Scientist: The target is a Colicin D immunity protein domain-containing protein from Pseudomonadota, with this sequence: MKRFPAIESVLKTIFNAEDGLSEDVAIRLYQRTAKSSYSNLKAELEEAFASDAVCWRDMLLTEEYEVFDADSEQEAKAYARKILWDPLFLRAPEQ

The starting antibody Fv, with its heavy chain (HC) and light chain (LC) each numbered sequentially, is: VH: QVQLVQSGAEVKKPGSSVKVSCKASGGNVTTYAAHWVRQAPGQGLEWIGRILSRLGATNYNQKFKGRATITADKSTSTAYMELSSLRSEDTAVYYCARTIKADSSAEYYWGQGTLVTVSS VL: QIQLTQSPSSLSASVGDRVTITCSASSSINALYWYQQKPGKAPKAWIYYIDNLYSGVPSRFSGSGSGTDYTLTISSLQPEDFATYYCQQRYDTPRTFGGGTKVEIK

Here is the predicted structure of the unmutated complex.
Amino acid sequence: MKRFPAIESVLKTIFNAEDGLSEDVAIRLYQRTAKSSYSNLKAELEEAFASDAVCWRDMLLTEEYEVFDADSEQEAKAYARKILWDPLFLRAPEQ
Amino acid sequence: QVQLVQSGAEVKKPGSSVKVSCKASGGNVTTYAAHWVRQAPGQGLEWIGRILSRLGATNYNQKFKGRATITADKSTSTAYMELSSLRSEDTAVYYCARTIKADSSAEYYWGQGTLVTVSS
Amino acid sequence: QIQLTQSPSSLSASVGDRVTITCSASSSINALYWYQQKPGKAPKAWIYYIDNLYSGVPSRFSGSGSGTDYTLTISSLQPEDFATYYCQQRYDTPRTFGGGTKVEIK
């Protein structure tokens, strides 16, 4: 039952805490590979973040991978937005 | 200093079992999944399986499913790998490996290895 | 499962030489990891996620690649680089390693 296969692949392979990448390193790798490696990723993110039926705590902490152990669904969703949406679709800060 | 320390070498007869331990030490650190890898004499590296640090879920290389059992004791930061029904081709150095994060950085550590010799 | 083929299996080179080791995956993966192992010792983590050096790894080492084809390069070989180098994929289960490349100094 893989409703969001591209999101799951990213979480399992780039943001998997078991691999010990710092958040900054993982985000840079994600930015470098997301367009070429994960077709449909943007469409999946749009659907997942708009849906009230998605449990982000369960998407981030599974028997296959561990990304982030949130204390609430709101915290989990905020963290997912920070690592999956913001790095690709928010404008970089003017520096 | 952060390190992974494994139990000592073992000599076993065919048909028996061995249980190797791997203890993480070195201060206030966060440990991640414990992985087990073996290396037969003169050969390359072979992944056996792992146990996740939070949920405790295990996953095994199919080659070892049914013979390998990986467990952890969170109170002692110790992971274990037990291999049953030993054969001569199981003679190898068994390593544990896990990511350990201290402060701002994480490194992937390997234990010193445990030689398991299976001889008839 | 994903098989990794390293090339060459061994090589002999002089101090100062540029050395390139390749690792080819049987299907596309998103990243590759490298380990250094000296005789009688446990492997050491060397390069993570294609091109990031672990702490203490000399800057003469670099990694590159994408898809199925990855490389580890030593820009100027030093005597302490004598070792066997292994690639690893973590994309799919089981995690698999390449067969190793033994680097010998002339």

Colleague: All structures and binding outcomes here are predicted by computation, not measured in experiments.

Scientist: What happens on changing HC leucine 52 to lysine?

Colleague: The variant ranks worse, so the starting design remains the template. The leucine, in CDR-H2, rests against target Glu63 and Glu66. Lysine might seem suited to those acids, but the prediction cannot place this variant reliably, so no new contacts explain the result.

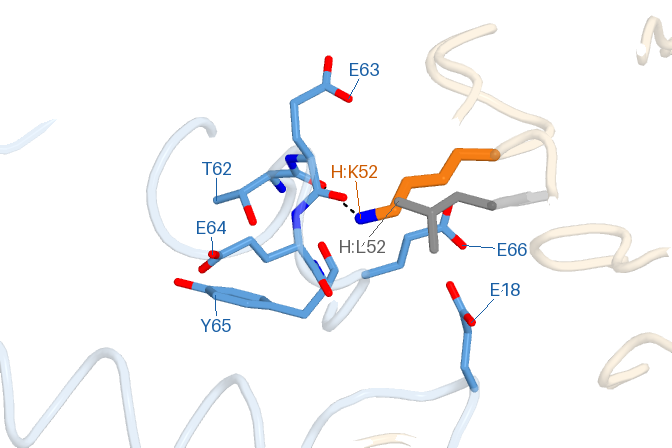
HC leucine 52 to lysine, with the old side chain gray, the new one orange, and target residues including Glu63 and Glu66 blue. Throughout, dashed lines are the polar contacts of just the one model drawn; some don't hold up in repeat predictions, and the text doesn't count them.

Scientist: And HC leucine 55 to tyrosine?

Colleague: It ranks about the same and is not kept. This CDR-H2 position trades contact with target Thr62 for Leu61, while HC Leu52 gains target Glu64. The exchange appears roughly even.

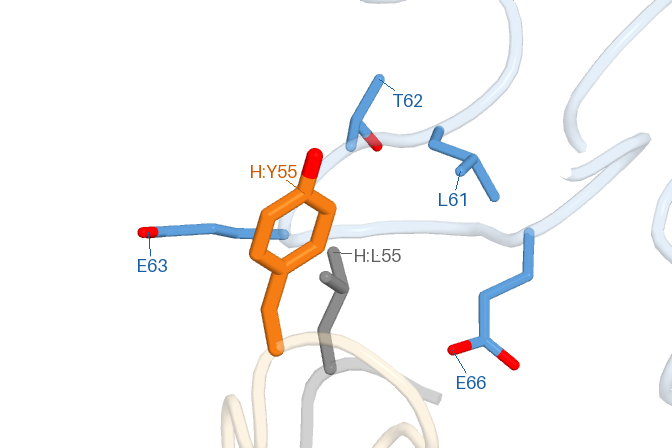
HC leucine 55 to tyrosine, beside target Leu61 and Thr62.

Scientist: What about HC serine 53 to glycine together with LC arginine 90 to methionine?

Colleague: The pair comes out level, leaving the template unchanged. Serine hydrogen-bonds to target Glu66, and glycine also does so, using its backbone. In CDR-L3, methionine gives up arginine's salt bridge to target Asp19 and only grazes Glu18 and Asp19.

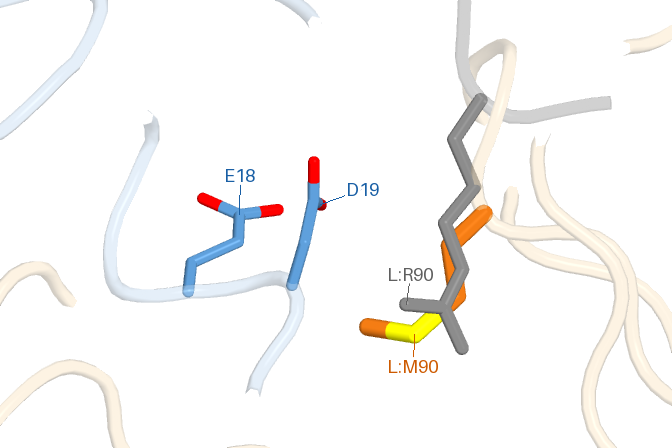
LC arginine 90 to methionine, near target Glu18 and Asp19.

Scientist: How does LC arginine 90 to serine fare on its own?

Colleague: There is no appreciable change in rank, and arginine stays. The salt bridge to target Asp19 again disappears, which suggests that this template can do without it.

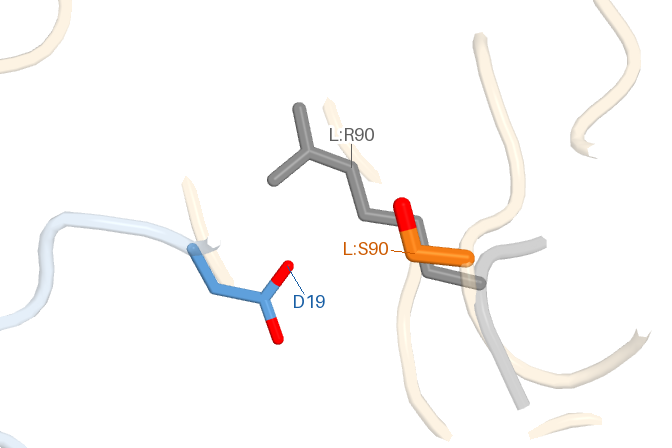
LC arginine 90 to serine, beside target Asp19.

Scientist: Suppose we change HC arginine 54 to isoleucine and HC glutamate 107 to lysine.

Colleague: That is a better predicted binder, and both mutations enter the template. In CDR-H2, isoleucine loses the salt bridge to target Asp69, but keeps contact with Glu66 and Asp69, retains its backbone hydrogen bond to Glu66, and reaches the hydrophobic Leu61. HC position 107, in CDR-H3, has no consistent target contact before or after, though lysine may suit this acidic surface. Neither mutation can be credited alone.

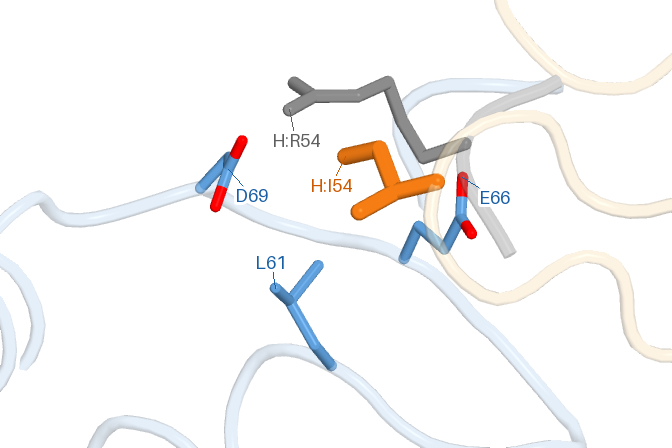
HC arginine 54 to isoleucine, with target Leu61, Glu66 and Asp69.

Scientist: What does HC tyrosine 32 to asparagine do?

Colleague: It ties with the template and is set aside. Either side chain at this CDR-H1 position touches target Ala17. Changes elsewhere may cancel out: for example, HC Arg50 gains a salt bridge to target Glu18, while HC Ser53 loses its hydrogen bond to target Glu66.

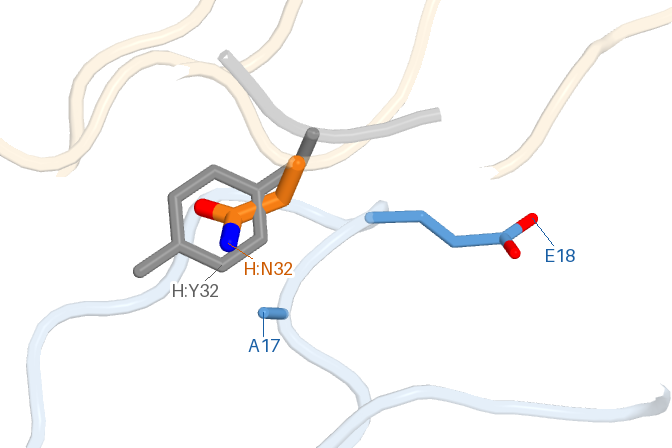
HC tyrosine 32 to asparagine, near target Ala17 and Glu18.

Scientist: And HC tyrosine 32 to phenylalanine?

Colleague: Again the rank holds steady, and tyrosine stays. The ring still lies against target Ala17, so the hydroxyl seems dispensable.

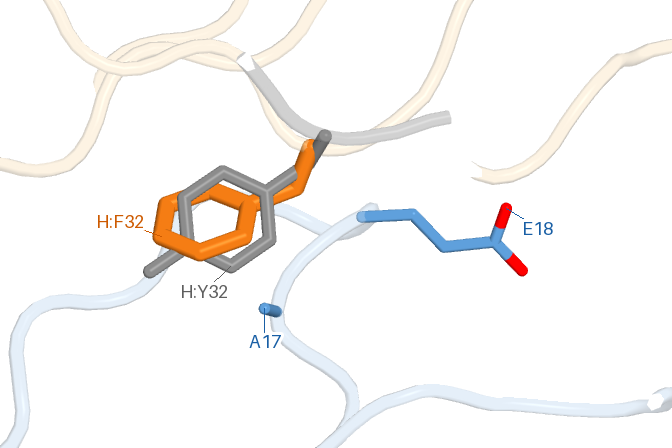
HC tyrosine 32 to phenylalanine, near target Ala17 and Glu18.

Scientist: How about HC leucine 52 to glycine?

Colleague: This comes out ahead in the prediction and becomes the template. Leucine's packing against the target shrinks to a faint touch on Glu66. Meanwhile HC Arg50 gains a salt bridge to target Glu18, and LC Arg95 loses one. Removing the side chain may relieve crowding. The new bridge is probably not the whole explanation, since it also appears with HC Asn32 without improving the rank.

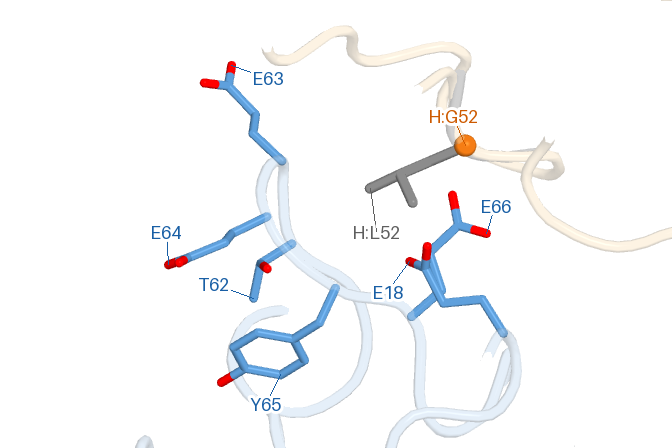
HC leucine 52 to glycine, with target Glu18, Glu63 and Glu66.

Scientist: What comes of HC tyrosine 108 to histidine?

Colleague: The two rank alike, so the template stands. This CDR-H3 tyrosine only brushes target Glu18, and histidine is similarly peripheral to Glu18 and Asp19.

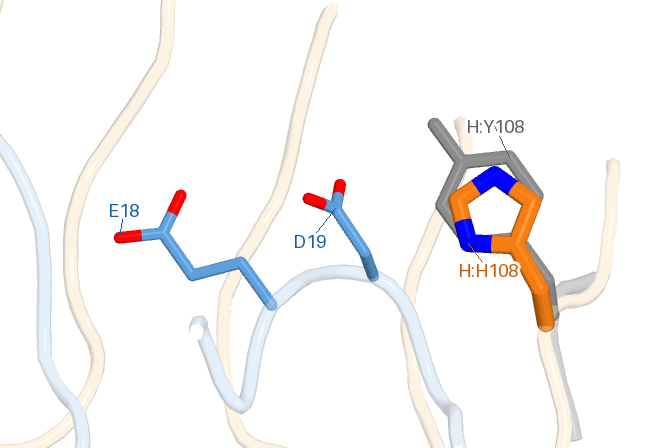
HC tyrosine 108 to histidine, near target Glu18 and Asp19.

Scientist: And LC threonine 93 to tyrosine?

Colleague: It ranks better and is carried forward. Threonine scarcely reaches target Glu64 from CDR-L3, whereas tyrosine lies against it and hydrogen-bonds to its backbone. The longer side chain plausibly spans a gap. Elsewhere, LC Ala31 and Tyr91 gain contact with target Thr13 and Lys12, respectively, although LC Arg95 loses its salt bridge to target Asp19.

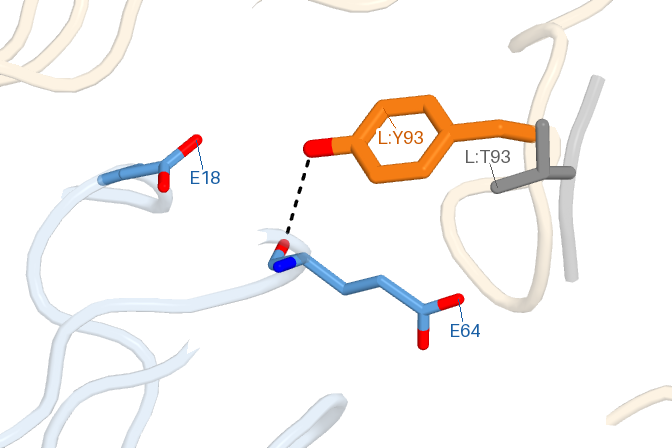
LC threonine 93 to tyrosine, with target Glu18 and Glu64.

Scientist: What about HC leucine 55 to tryptophan?

Colleague: That gives a poorer predicted binder, so leucine stays. In this template, leucine nestles against target Leu61 and Thr62, and its backbone hydrogen-bonds to Glu66. Tryptophan exchanges all that for contact with target Glu63, and LC Tyr93 loses its hydrogen bond to target Glu64. Tyrosine is tolerated here in the starting design, so the larger double ring or the changed surroundings may be responsible.

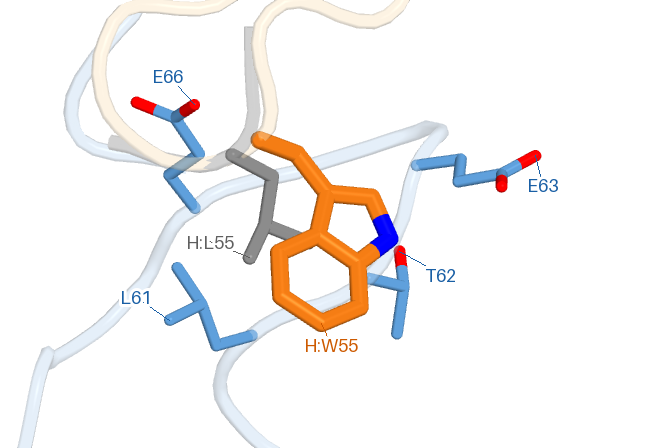
HC leucine 55 to tryptophan, with target Leu61, Thr62, Glu63 and Glu66.

Scientist: How does HC arginine 50 to tyrosine compare?

Colleague: It comes out behind and is dropped. This CDR-H2 arginine links two parts of the target, through a salt bridge to Glu18 and a hydrogen bond to the Glu63 backbone. Tyrosine merely leans on target Glu18, and the hydrogen bonds from HC Ser53 to target Glu66 and from LC Tyr93 to target Glu64 also vanish. A neutral ring apparently cannot replace that charged link.

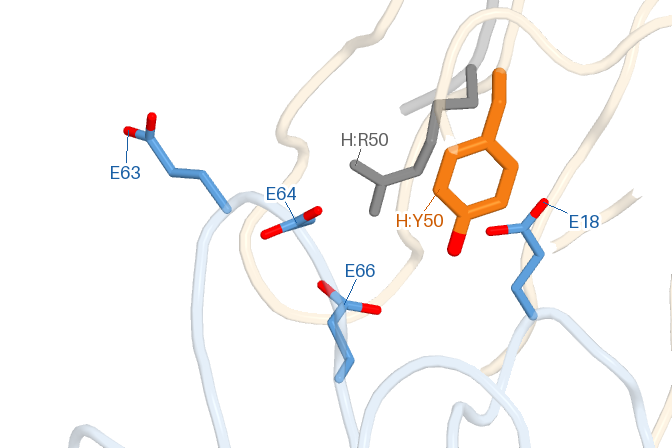
HC arginine 50 to tyrosine, with target Glu18, Glu63, Glu64 and Glu66.

Scientist: And LC arginine 90 to tyrosine?

Colleague: The variant ranks worse, and arginine is retained. A salt bridge to target Asp19 and a hydrogen bond to its backbone give way to simple packing, while LC Asp51 loses its bridge to target Arg32. Since methionine and serine are tolerated in the starting design, lost charge alone is a doubtful explanation. The ring may fit poorly, or this template may depend more on arginine.

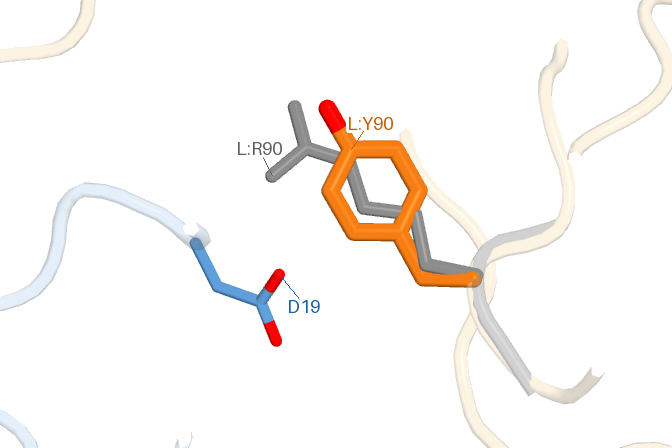
LC arginine 90 to tyrosine, beside target Asp19.

Scientist: What is the effect of LC tyrosine 48 to valine?

Colleague: The ranking is essentially unchanged, and so is the template. This framework tyrosine touches target Leu21 and Val25, while valine keeps only Leu21. LC Asn52 also loses a hydrogen bond to target Arg32, but neither loss seems costly.

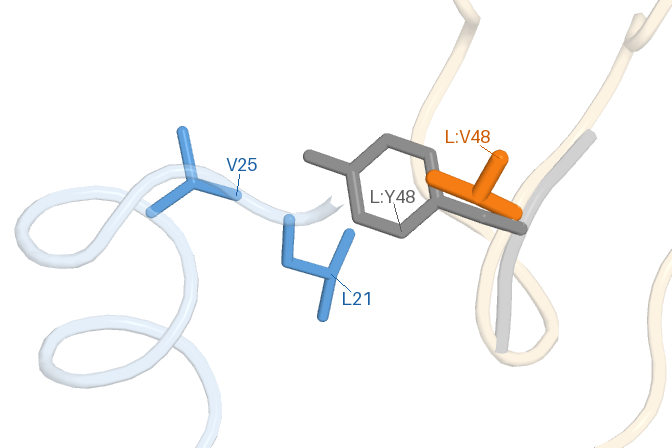
LC tyrosine 48 to valine, with target Leu21 and Val25.

Scientist: Suppose we change HC glycine 52 to arginine.

Colleague: It ranks far worse, so glycine stays. Glycine hardly meets target Glu66, and arginine yields no dependable binding arrangement to inspect. Together with the lysine and leucine results, this suggests that space matters more here than matching the nearby negative charges.

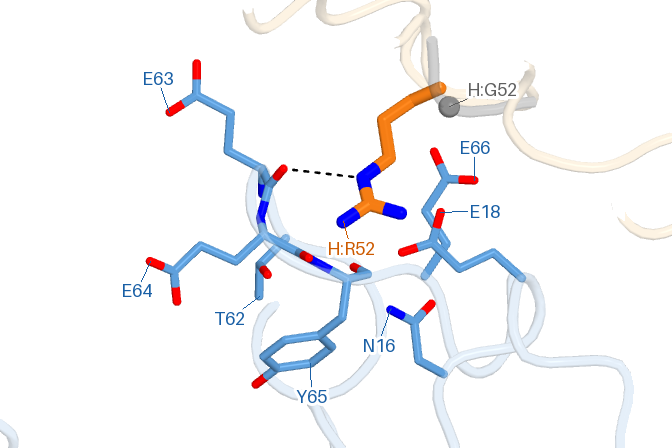
HC glycine 52 to arginine, with target Glu18, Glu63, Glu64 and Glu66.

Scientist: What about HC arginine 50 to glutamate?

Colleague: This is a far poorer predicted binder and is not kept. The modelled complex is too uncertain to assign contacts. Placing an acid where arginine engages target Glu18 and Glu63 probably turns attraction into repulsion.

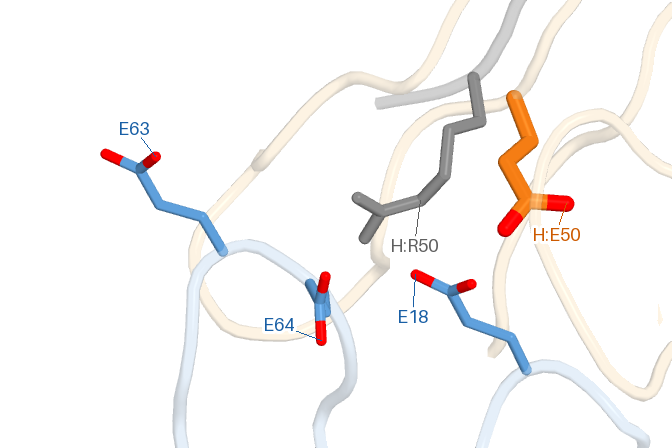
HC arginine 50 to glutamate, near target Glu18, Glu63 and Glu64.

Scientist: And HC arginine 50 to asparagine, combined with LC arginine 95 to glutamine?

Colleague: The pair falls far behind in the prediction, and both arginines stay. Asparagine loses the bonds to target Glu18 and Glu63, only skimming Glu18. In CDR-L3, glutamine loses arginine's marginal contact with target Asn16 and Asp19. The other HC Arg50 variants make that position the likelier cause, but this pair does not separate the effects.

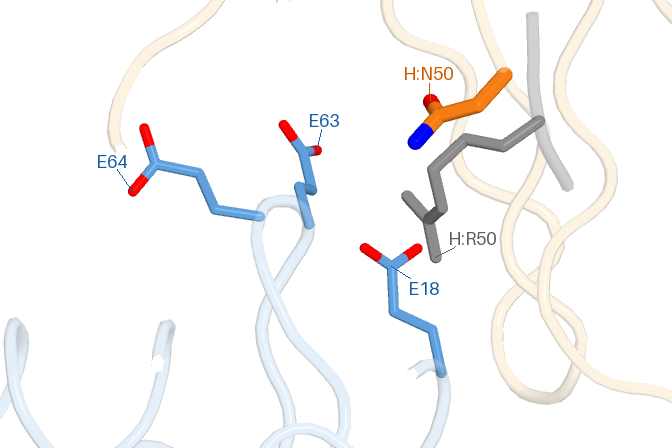
HC arginine 50 to asparagine, near target Glu18, Glu63 and Glu64.

Scientist: What happens with HC threonine 99 to glycine?

Colleague: It ranks better and becomes the template. Threonine, in CDR-H3, hydrogen-bonds to the backbones of target Glu18 and Gly20, whereas glycine makes a backbone-to-backbone bond with Glu18. Further along the loop, HC Lys101 now meets target Ala17 and Leu21, and HC Ser104 hydrogen-bonds to target Asp24. Glycine may let the loop settle more closely, outweighing contacts lost at HC Tyr32 and Ser53.

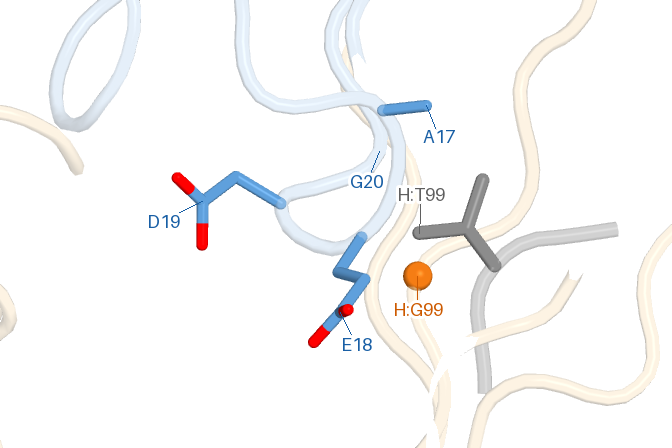
HC threonine 99 to glycine, with target Ala17, Glu18, Asp19 and Gly20.

Scientist: Which design is best overall?

Colleague: That last template, which ranks far better than the start and has a confidently predicted interface. Its HC mutations are leucine 52 to glycine, arginine 54 to isoleucine, threonine 99 to glycine and glutamate 107 to lysine, and its LC mutation is threonine 93 to tyrosine.

Its sequence is: VH: QVQLVQSGAEVKKPGSSVKVSCKASGGNVTTYAAHWVRQAPGQGLEWIGRIGSILGATNYNQKFKGRATITADKSTSTAYMELSSLRSEDTAVYYCARGIKADSSAKYYWGQGTLVTVSS VL: QIQLTQSPSSLSASVGDRVTITCSASSSINALYWYQQKPGKAPKAWIYYIDNLYSGVPSRFSGSGSGTDYTLTISSLQPEDFATYYCQQRYDYPRTFGGGTKVEIK

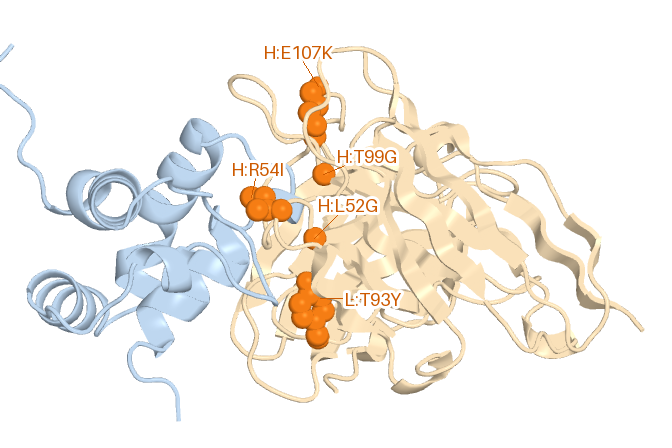
The whole final complex, with the target pale blue, the binder pale orange and the side chains that differ from the start as orange spheres.

Scientist: So what does this target want from a binder?

Colleague: The predictions favor arginine at HC 50, linking target Glu18 to the Glu63 backbone, with glycine nearby at HC 52. They favor tyrosine at LC 93 to reach target Glu64, and glycine at HC 99, with CDR-H3 lying along the target from Ala17 to Asp24. HC Ile54 and Leu55 provide hydrophobic contact with target Leu61, although the isoleucine is supported only together with HC Lys107, whose backbone bonds to target Gly20 in the final model.

The modelled interface also has LC Tyr49 against target Ile14 and Leu29, and LC Asp51 paired with target Arg32, though no variant changes either. HC 32, HC 108 and LC 48 tolerate the substitutions tried.

The predictions disfavor replacing HC Arg50, long basic side chains at HC 52, tryptophan at HC 55 and tyrosine at LC 90. Even on this acidic surface, positive charge appears to help only where it has room to fit.